A binder for this site has to cover aromatic rings and small hydrophobic side chains while accommodating the charged groups and exposed backbone that lie among them. The target is a 4-oxalocrotonate tautomerase-like domain-containing protein from Actinomycetes, and the binder is an 86-residue minibinder that meets it with its second and third helices.

Target sequence: MPHLILYAHEPDLATKEAALIAALTDAIVEVYGEWARADAVVQLVGLAPGRWGIGGAPAKNPAPRVTFGIRDGVFARPDGPEILAALARNVTDAIASVLGEKHRAGTTIEFVGAPDGRTAVAGALVSP

Starting binder: SEAERRRRLLRRTLAMMRALRKLKREAEELKRRGLKTFEFDALHASIIEAYQNLEAIKKTGDYDADVLDQYARLVEGFARFVEEMK

The predicted pose of the binder on its target:
């Protein structure tokens, strides 16, 4: 299940949340296929002014940051770099289109793998 | 009653697990015939994941109708995509 967490300055998110969730979901679906629309999780985390520190001080205009949960196996695919590049492009385009082009240059995305045996559901460890 | 609710939700869970096993077999057959795109490999992995997640839920006996509705939509999407690829 692709799982995207977007961290952004709260004033940048205000009134844009539904549009951003839709655009980020579309970004995922374009790479994964339409089946993924029901599977994709998009979470938005807004940080109030003064709560985003860079270099030891509150940032004035912090750019969005994304953590993208993806299966470990993608990193090992021969086409893995191409898949990650497409996701990075699509996610960054979605952010820029909804939040404004000024956010494109500073947007960072970290792809994080999910190995077997490290997921629990309803309090039970998922069997590999 | 709560017991009736739990029995109904268990039946839903088991039905979805059966559907996912069938979809898994169909997806694996398509892969044997040469369908090796990322999109399809990711679908196959998600079918397996959904089955494993429902199995974990069943193990606890703690059912939530909204959670199962979410899985039902997912199973429907899987079925539609697998059918399109035949």
């Amino acid at each position: 299940m692709p799982h995207l967490i977007l961290y952004a300055h709260e004033p940048d998110l205000a009134t844009k949340e539904a549009a951003l969730i839709a655009a980020l979901t579309d970004a995922i679906v374009e790479v994964y296929g339409e089946w993924a629309r029901a599977d994709a999780v998009v979470q938005l985390v807004g940080l109030a002014p003064g709560r985003w520190g860079i270099g030891g001080a509150p940032a004035k205009n912090p750019a969005p940051r994304v953590t993208f949960g993806i299966r470990d196996g993608v990193f090992a695919r021969p086409d893995g770099p191409e898949i990650l590049a497409a996701l990075a492009r699509n996610v960054t385009d979605a952010i820029a289109s909804v939040l404004g082009e000024k956010h494109r240059a500073g947007t960072t995305i970290e792809f994080v793998g999910a190995p077997d045996g490290r997921t629990a559901v309803a309090g039970a460890l998922v069997s590999p | 009653s709560e017991a009736e609710r739990r029995r109904r939700l268990l039946r839903r869970t088991l039905a979805m697990m059966r559907a996912l096993r069938k979809l898994k077999r169909e997806a694996e057959e398509l892969k044997r015939r040469g369908l090796k795109t990322f999109e399809f490999d990711a679908l196959h992995a998600s079918i397996i994941e959904a089955y494993q997640n429902l199995e974990a839920i069943k193990k606890t006996g703690d059912y939530d109708a909204d959670v199962l509705d979410q899985y039902a939509r997912l199973v429907e999407g899987f079925a539609r995509f697998v059918e399109e690829m035949k």

Every structure and outcome here is computed rather than measured, and each effect comes from comparing predicted interfaces. Each mutation is made in the binder, on the current lead, which at first is the starting design.

## Arg73 to Tyr

With Arg73 changed to Tyr, predicted binding is essentially unaffected. The arginine, on helix 3, only grazes the target's Ala38, while tyrosine rests against it. That extra contact brings no clear benefit, and the starting design remains the current lead.

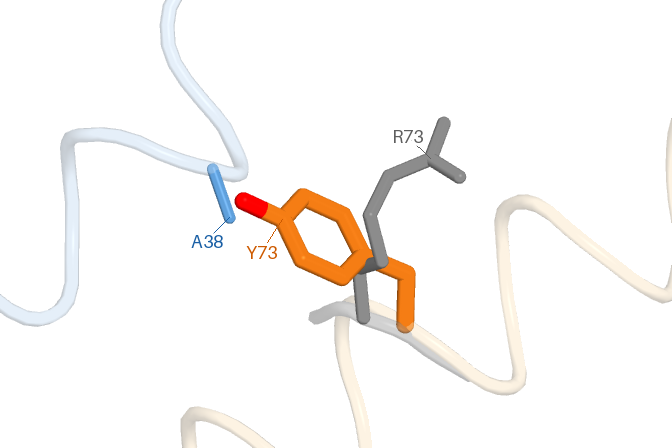
Arg73 to Tyr beside target Ala38, with the old side chain in gray, the new one in orange and the target in blue. Each close-up shows one of several predicted models, with close polar atoms joined by dashes; the description keeps to bonds found in a majority of the models.

## Leu43 to Phe

The Leu43 to Phe mutant is about level with the current lead in predicted affinity. Either side chain lies against the target's Trp35 from helix 2, and in the mutant the binder's Glu39 also reaches target Gly33. Both hydrophobic residues seem to serve the tryptophan adequately, and leucine stays.

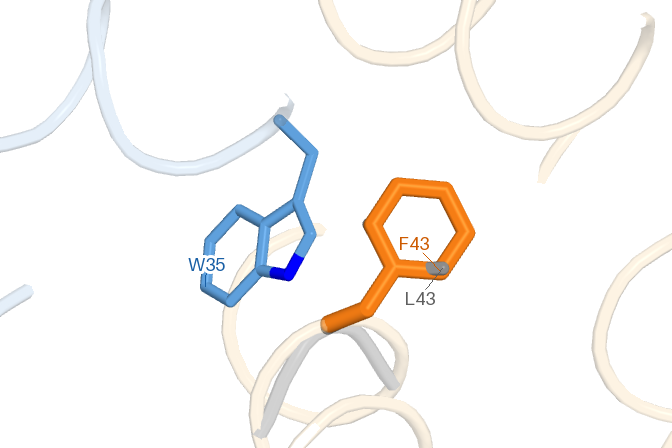
Leu43 to Phe, shown with the target's Trp35.

## Phe38 to Tyr

Try Phe38 to Tyr, and binding drops, according to the model. This helix 2 phenylalanine nestles among the target's Val31, Tyr32, Val74, Arg77 and Ile83. Tyrosine keeps those neighbours and adds hydrogen bonds to target Tyr32 and Asp72, but the binder's Ala45 and Ser46 lose their contacts with target Arg71. Fitting a hydroxyl into this largely hydrophobic pocket may cost more than the new bonds repay.

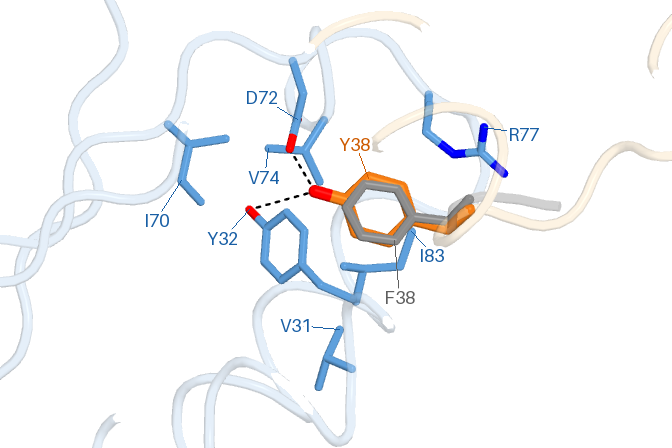
Phe38 to Tyr among the target's Val31, Tyr32, Asp72, Val74, Arg77 and Ile83.

## Phe38 to Val

Once Phe38 to Val is introduced, the design is predicted to be a far weaker binder. The model cannot place the mutant with confidence, so its contacts are unknown. Valine is probably too short to fill the space that the ring occupies between the target's Val31, Tyr32 and Ile83. Phenylalanine stays.

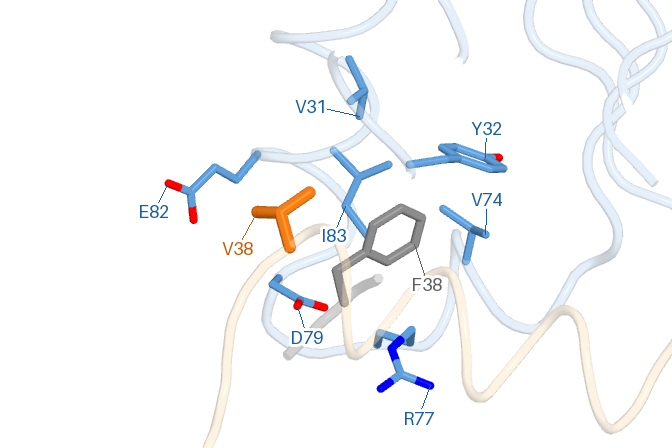
Phe38 to Val, with target residues including Val31, Tyr32, Val74, Arg77 and Ile83.

## Glu49 to Arg

Under the Glu49 to Arg mutation, modelled binding is much the same. The glutamate, on helix 2, forms a salt bridge with the target's Arg71 and a hydrogen bond to the backbone of its Met1, but sits near the negative charge of its Asp39. Arginine trades these for a hydrogen bond to target Thr119 and a like-charge encounter with Arg71. Each residue mixes attraction with repulsion, which may explain the tie. Glutamate is retained.

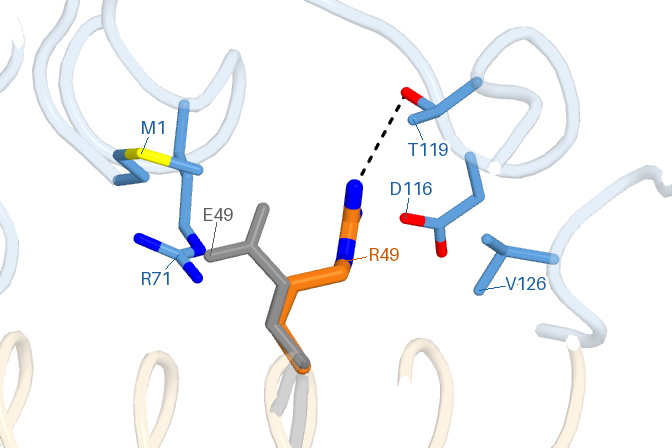
Glu49 to Arg near the target's Met1, Arg71, Asp116, Thr119 and Val126.

## Lys59 to Met

The Lys59 to Met mutant shows no real change in predicted affinity. Lysine, on helix 2, only brushes the target's Ser127, and methionine finds no consistent partner. There appears to be little at stake here, and the current lead stands.

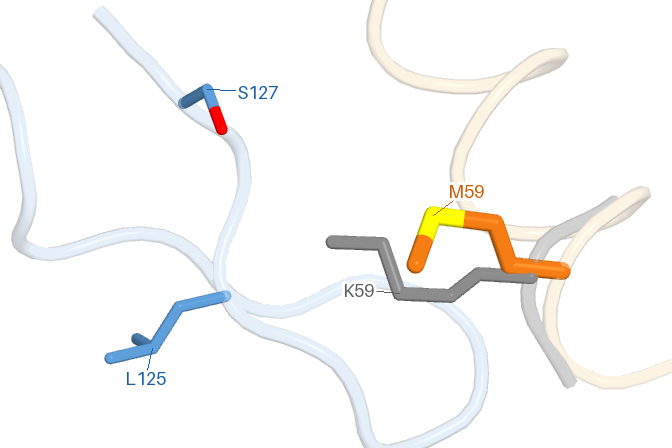
Lys59 to Met, shown with the target's Leu125 and Ser127.

## Gln52 to Trp

Try Gln52 to Trp, and binding holds steady in the model. This helix 2 glutamine leans on the target's Val126 and hydrogen-bonds to the backbone of its Ser127. Tryptophan keeps the valine contact but loses the bond, perhaps compensating with its broader nonpolar surface. The mutation is not carried forward.

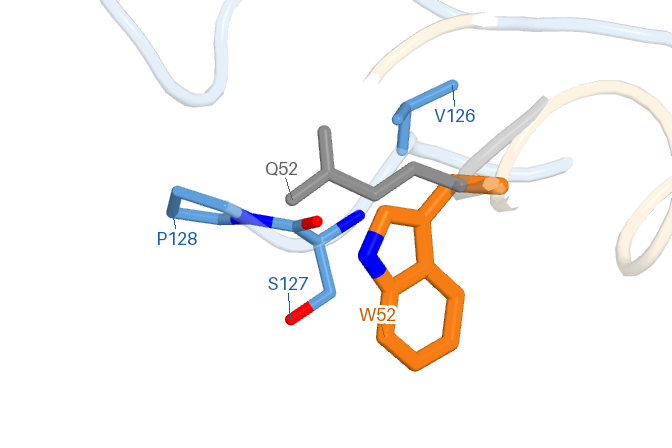
Gln52 to Trp alongside the target's Val126, Ser127 and Pro128.

## Arg73 to His

Once Arg73 to His is introduced, the design is expected to bind neither more tightly nor more weakly. Histidine, like arginine, scarcely reaches the target's Ala38. Together with the tyrosine result, this suggests a peripheral position, and arginine remains.

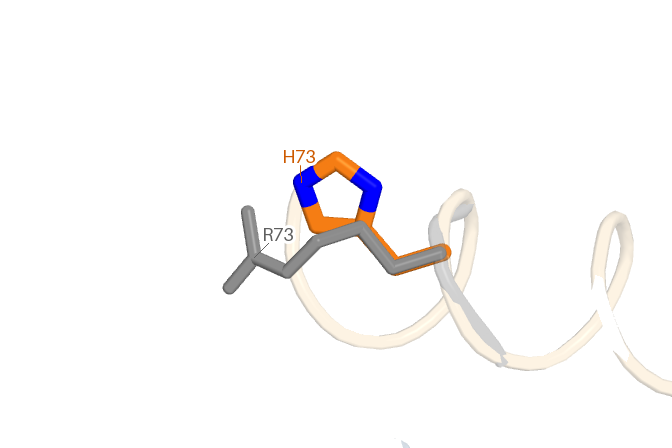
Arg73 to His, with no target residue near enough to be drawn.

## Glu39 to Gln

With Glu39 changed to Gln, predicted binding is better. The glutamate, on helix 2, lies against the target's Tyr32. Glutamine keeps that contact, adds one with target Gly33 and forms a hydrogen bond to the backbone of target Val31.

The two side chains are nearly the same size, but an amide can donate a hydrogen bond to a backbone carbonyl, which a charged carboxylate cannot. That is the likely source of the gain, and this mutant becomes the current lead.

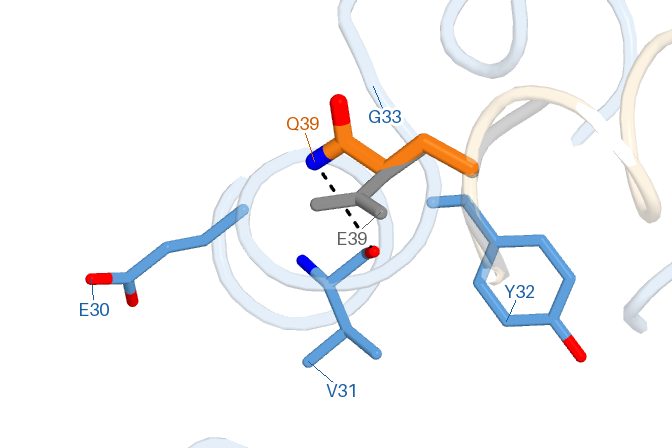
Glu39 to Gln beside the target's Glu30, Val31, Tyr32 and Gly33.

## Ala42 to Leu

The Ala42 to Leu mutant shows a large loss of predicted affinity. Alanine, on helix 2, tucks against the target's Tyr32 and Trp35. Leucine touches both too, but the binder's Phe38 loses contact with target Tyr32 and Arg77, and its Gln39 with target Gly33. The extra bulk probably wedges this part of the interface open, and new contacts farther along the helix do not make up for it.

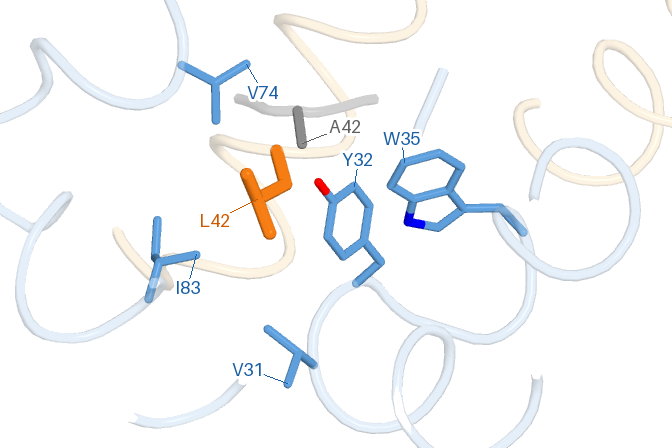
Ala42 to Leu among the target's Val31, Tyr32, Trp35, Val74 and Ile83.

## Ser46 to Trp

Try Ser46 to Trp, and computed binding falls. In the current lead, this helix 2 serine touches the target's Trp35 and hydrogen-bonds to its Arg71. Tryptophan keeps the first contact, gives up the bond and spreads onto target Met1 and Pro2, while the binder's Glu49 stops packing against Met1. A small polar residue seems to suit this space better, so serine stays.

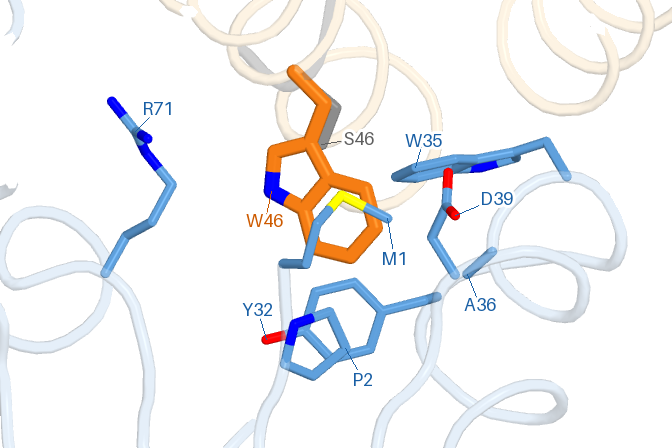
Ser46 to Trp, with target residues including Met1, Pro2, Trp35, Asp39 and Arg71.

## Ala42 to Lys

Once Ala42 to Lys is introduced, the design becomes a much weaker binder in the prediction. Lysine still meets the target's Tyr32 and Trp35, and the binder's Gln39 gains a hydrogen bond to the backbone of target Glu30. However, the binder's Ala45 and Ser46 both lose their hold on target Arg71. Since a hydrophobic and a charged replacement both fare badly, size is the likely shared problem. Alanine is kept.

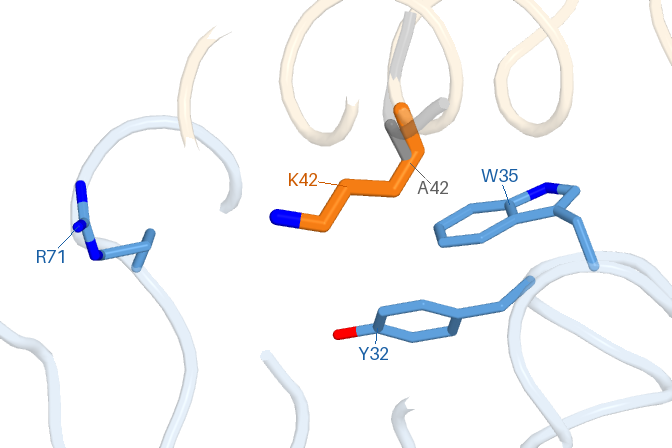
Ala42 to Lys, shown with the target's Tyr32, Trp35 and Arg71.

## Phe81 to Gly

Under the Phe81 to Gly mutation, modelled binding improves. The phenylalanine, on helix 3, rests on the target's Trp35, which glycine hardly reaches. Elsewhere, the backbone of the binder's loop residue Lys36 gains a hydrogen bond to target Arg77. The binder's Glu49 no longer sits close to the like charge of target Asp39, though it also loses its packing against target Met1.

The local contacts do not explain the gain, and glycine usually destabilizes a helix. Removing the ring may let the binder settle a little differently. This mutant, carrying both Gln39 and Gly81, becomes the current lead.

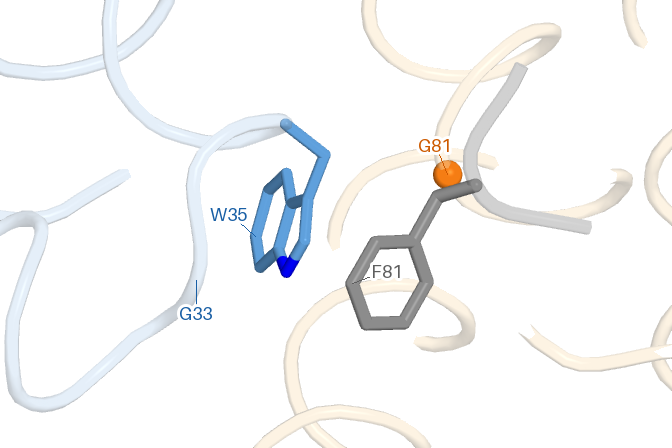
Phe81 to Gly beside the target's Gly33 and Trp35.

## Gln39 to Phe

The Gln39 to Phe mutant suffers a steep loss of predicted affinity. The ring lies against the target's Val31 and Tyr32, but glutamine's hydrogen bond to the Val31 backbone and its contact with target Gly33 are gone. Nonpolar bulk appears to be a poor substitute for that polar link, and the current lead is unchanged.

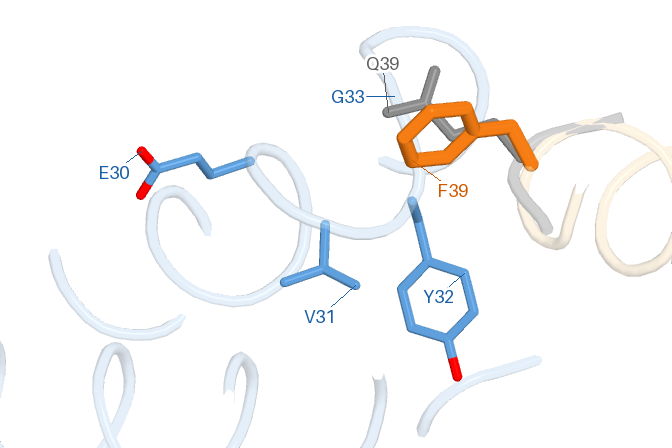
Gln39 to Phe near the target's Glu30, Val31, Tyr32 and Gly33.

## Glu49 to Val

Try Glu49 to Val, and binding stays about level, according to the model. Valine makes no lasting target contact, giving up the salt bridge to target Arg71 and the hydrogen bond to target Met1. The binder's Gln39 and Ser46 also lose contacts, while its Phe38 picks up target Val74. As with arginine, the result suggests that glutamate's polar contacts bring little net benefit, perhaps because water competes for them. The mutation is set aside.

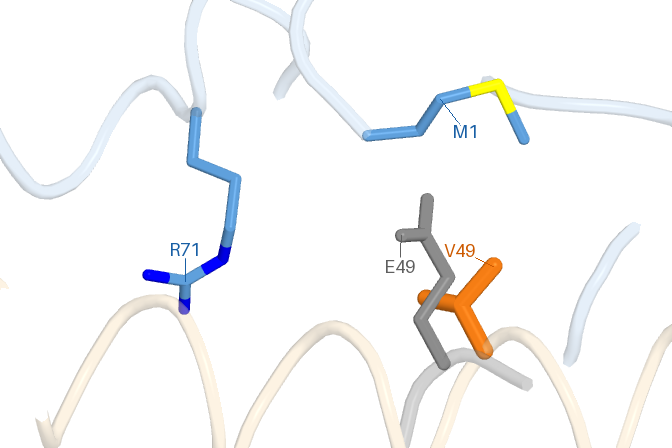
Glu49 to Val, shown with the target's Met1 and Arg71.

## Gln39 to Leu

Once Gln39 to Leu is introduced, the design is predicted to bind more weakly. Leucine keeps only the contact with target Tyr32, losing the target's Gly33 and the bond to its Val31 backbone. Leucine is close to glutamine in size, so the missing amide is the probable cause, and phenylalanine's larger penalty may reflect added crowding. Glutamine stays.

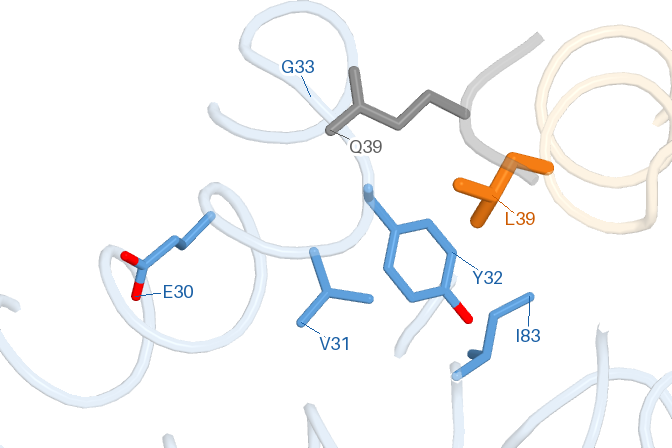
Gln39 to Leu among the target's Glu30, Val31, Tyr32, Gly33 and Ile83.

## What this target wants

The best design overall carries Glu39 to Gln and Phe81 to Gly. It ranks far above the start in predicted binding, and its interface is modelled with confidence.

Final binder: SEAERRRRLLRRTLAMMRALRKLKREAEELKRRGLKTFQFDALHASIIEAYQNLEAIKKTGDYDADVLDQYARLVEGFARGVEEMK

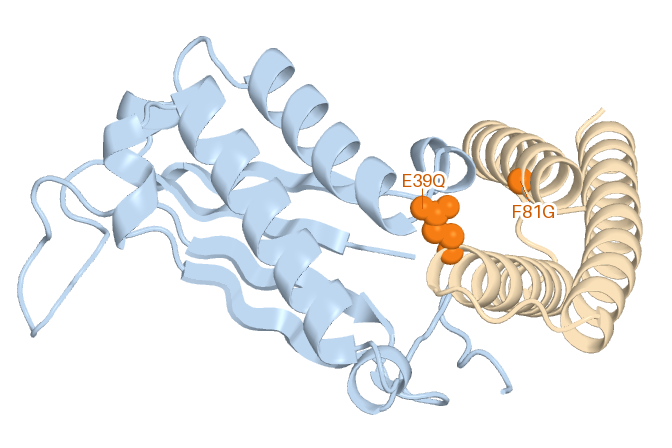
The whole final complex, with the target in pale blue, the binder in pale orange and the changes Glu39 to Gln and Phe81 to Gly marked as orange spheres.

The predictions favor a close fit between binder helix 2 and the target surface around Val31, Tyr32 and Trp35. On the binder, that means phenylalanine at 38 to fill the hydrophobic pocket, glutamine at 39 to bond to the target's backbone, a small alanine at 42 against the aromatic rings, and a small polar serine at 46 within reach of target Arg71. On helix 3 they prefer glycine to phenylalanine at 81, for reasons that remain uncertain.

Binder positions 43, 49, 52, 59 and 73 tolerate the replacements tried, while other contacts, such as the binder's Asp41 salt bridge and Phe78 packing, are untested. The predictions argue against adding bulk at 42 or 46, shrinking the residue at 38 or giving it a hydroxyl, and replacing the amide at 39 with a hydrophobic side chain.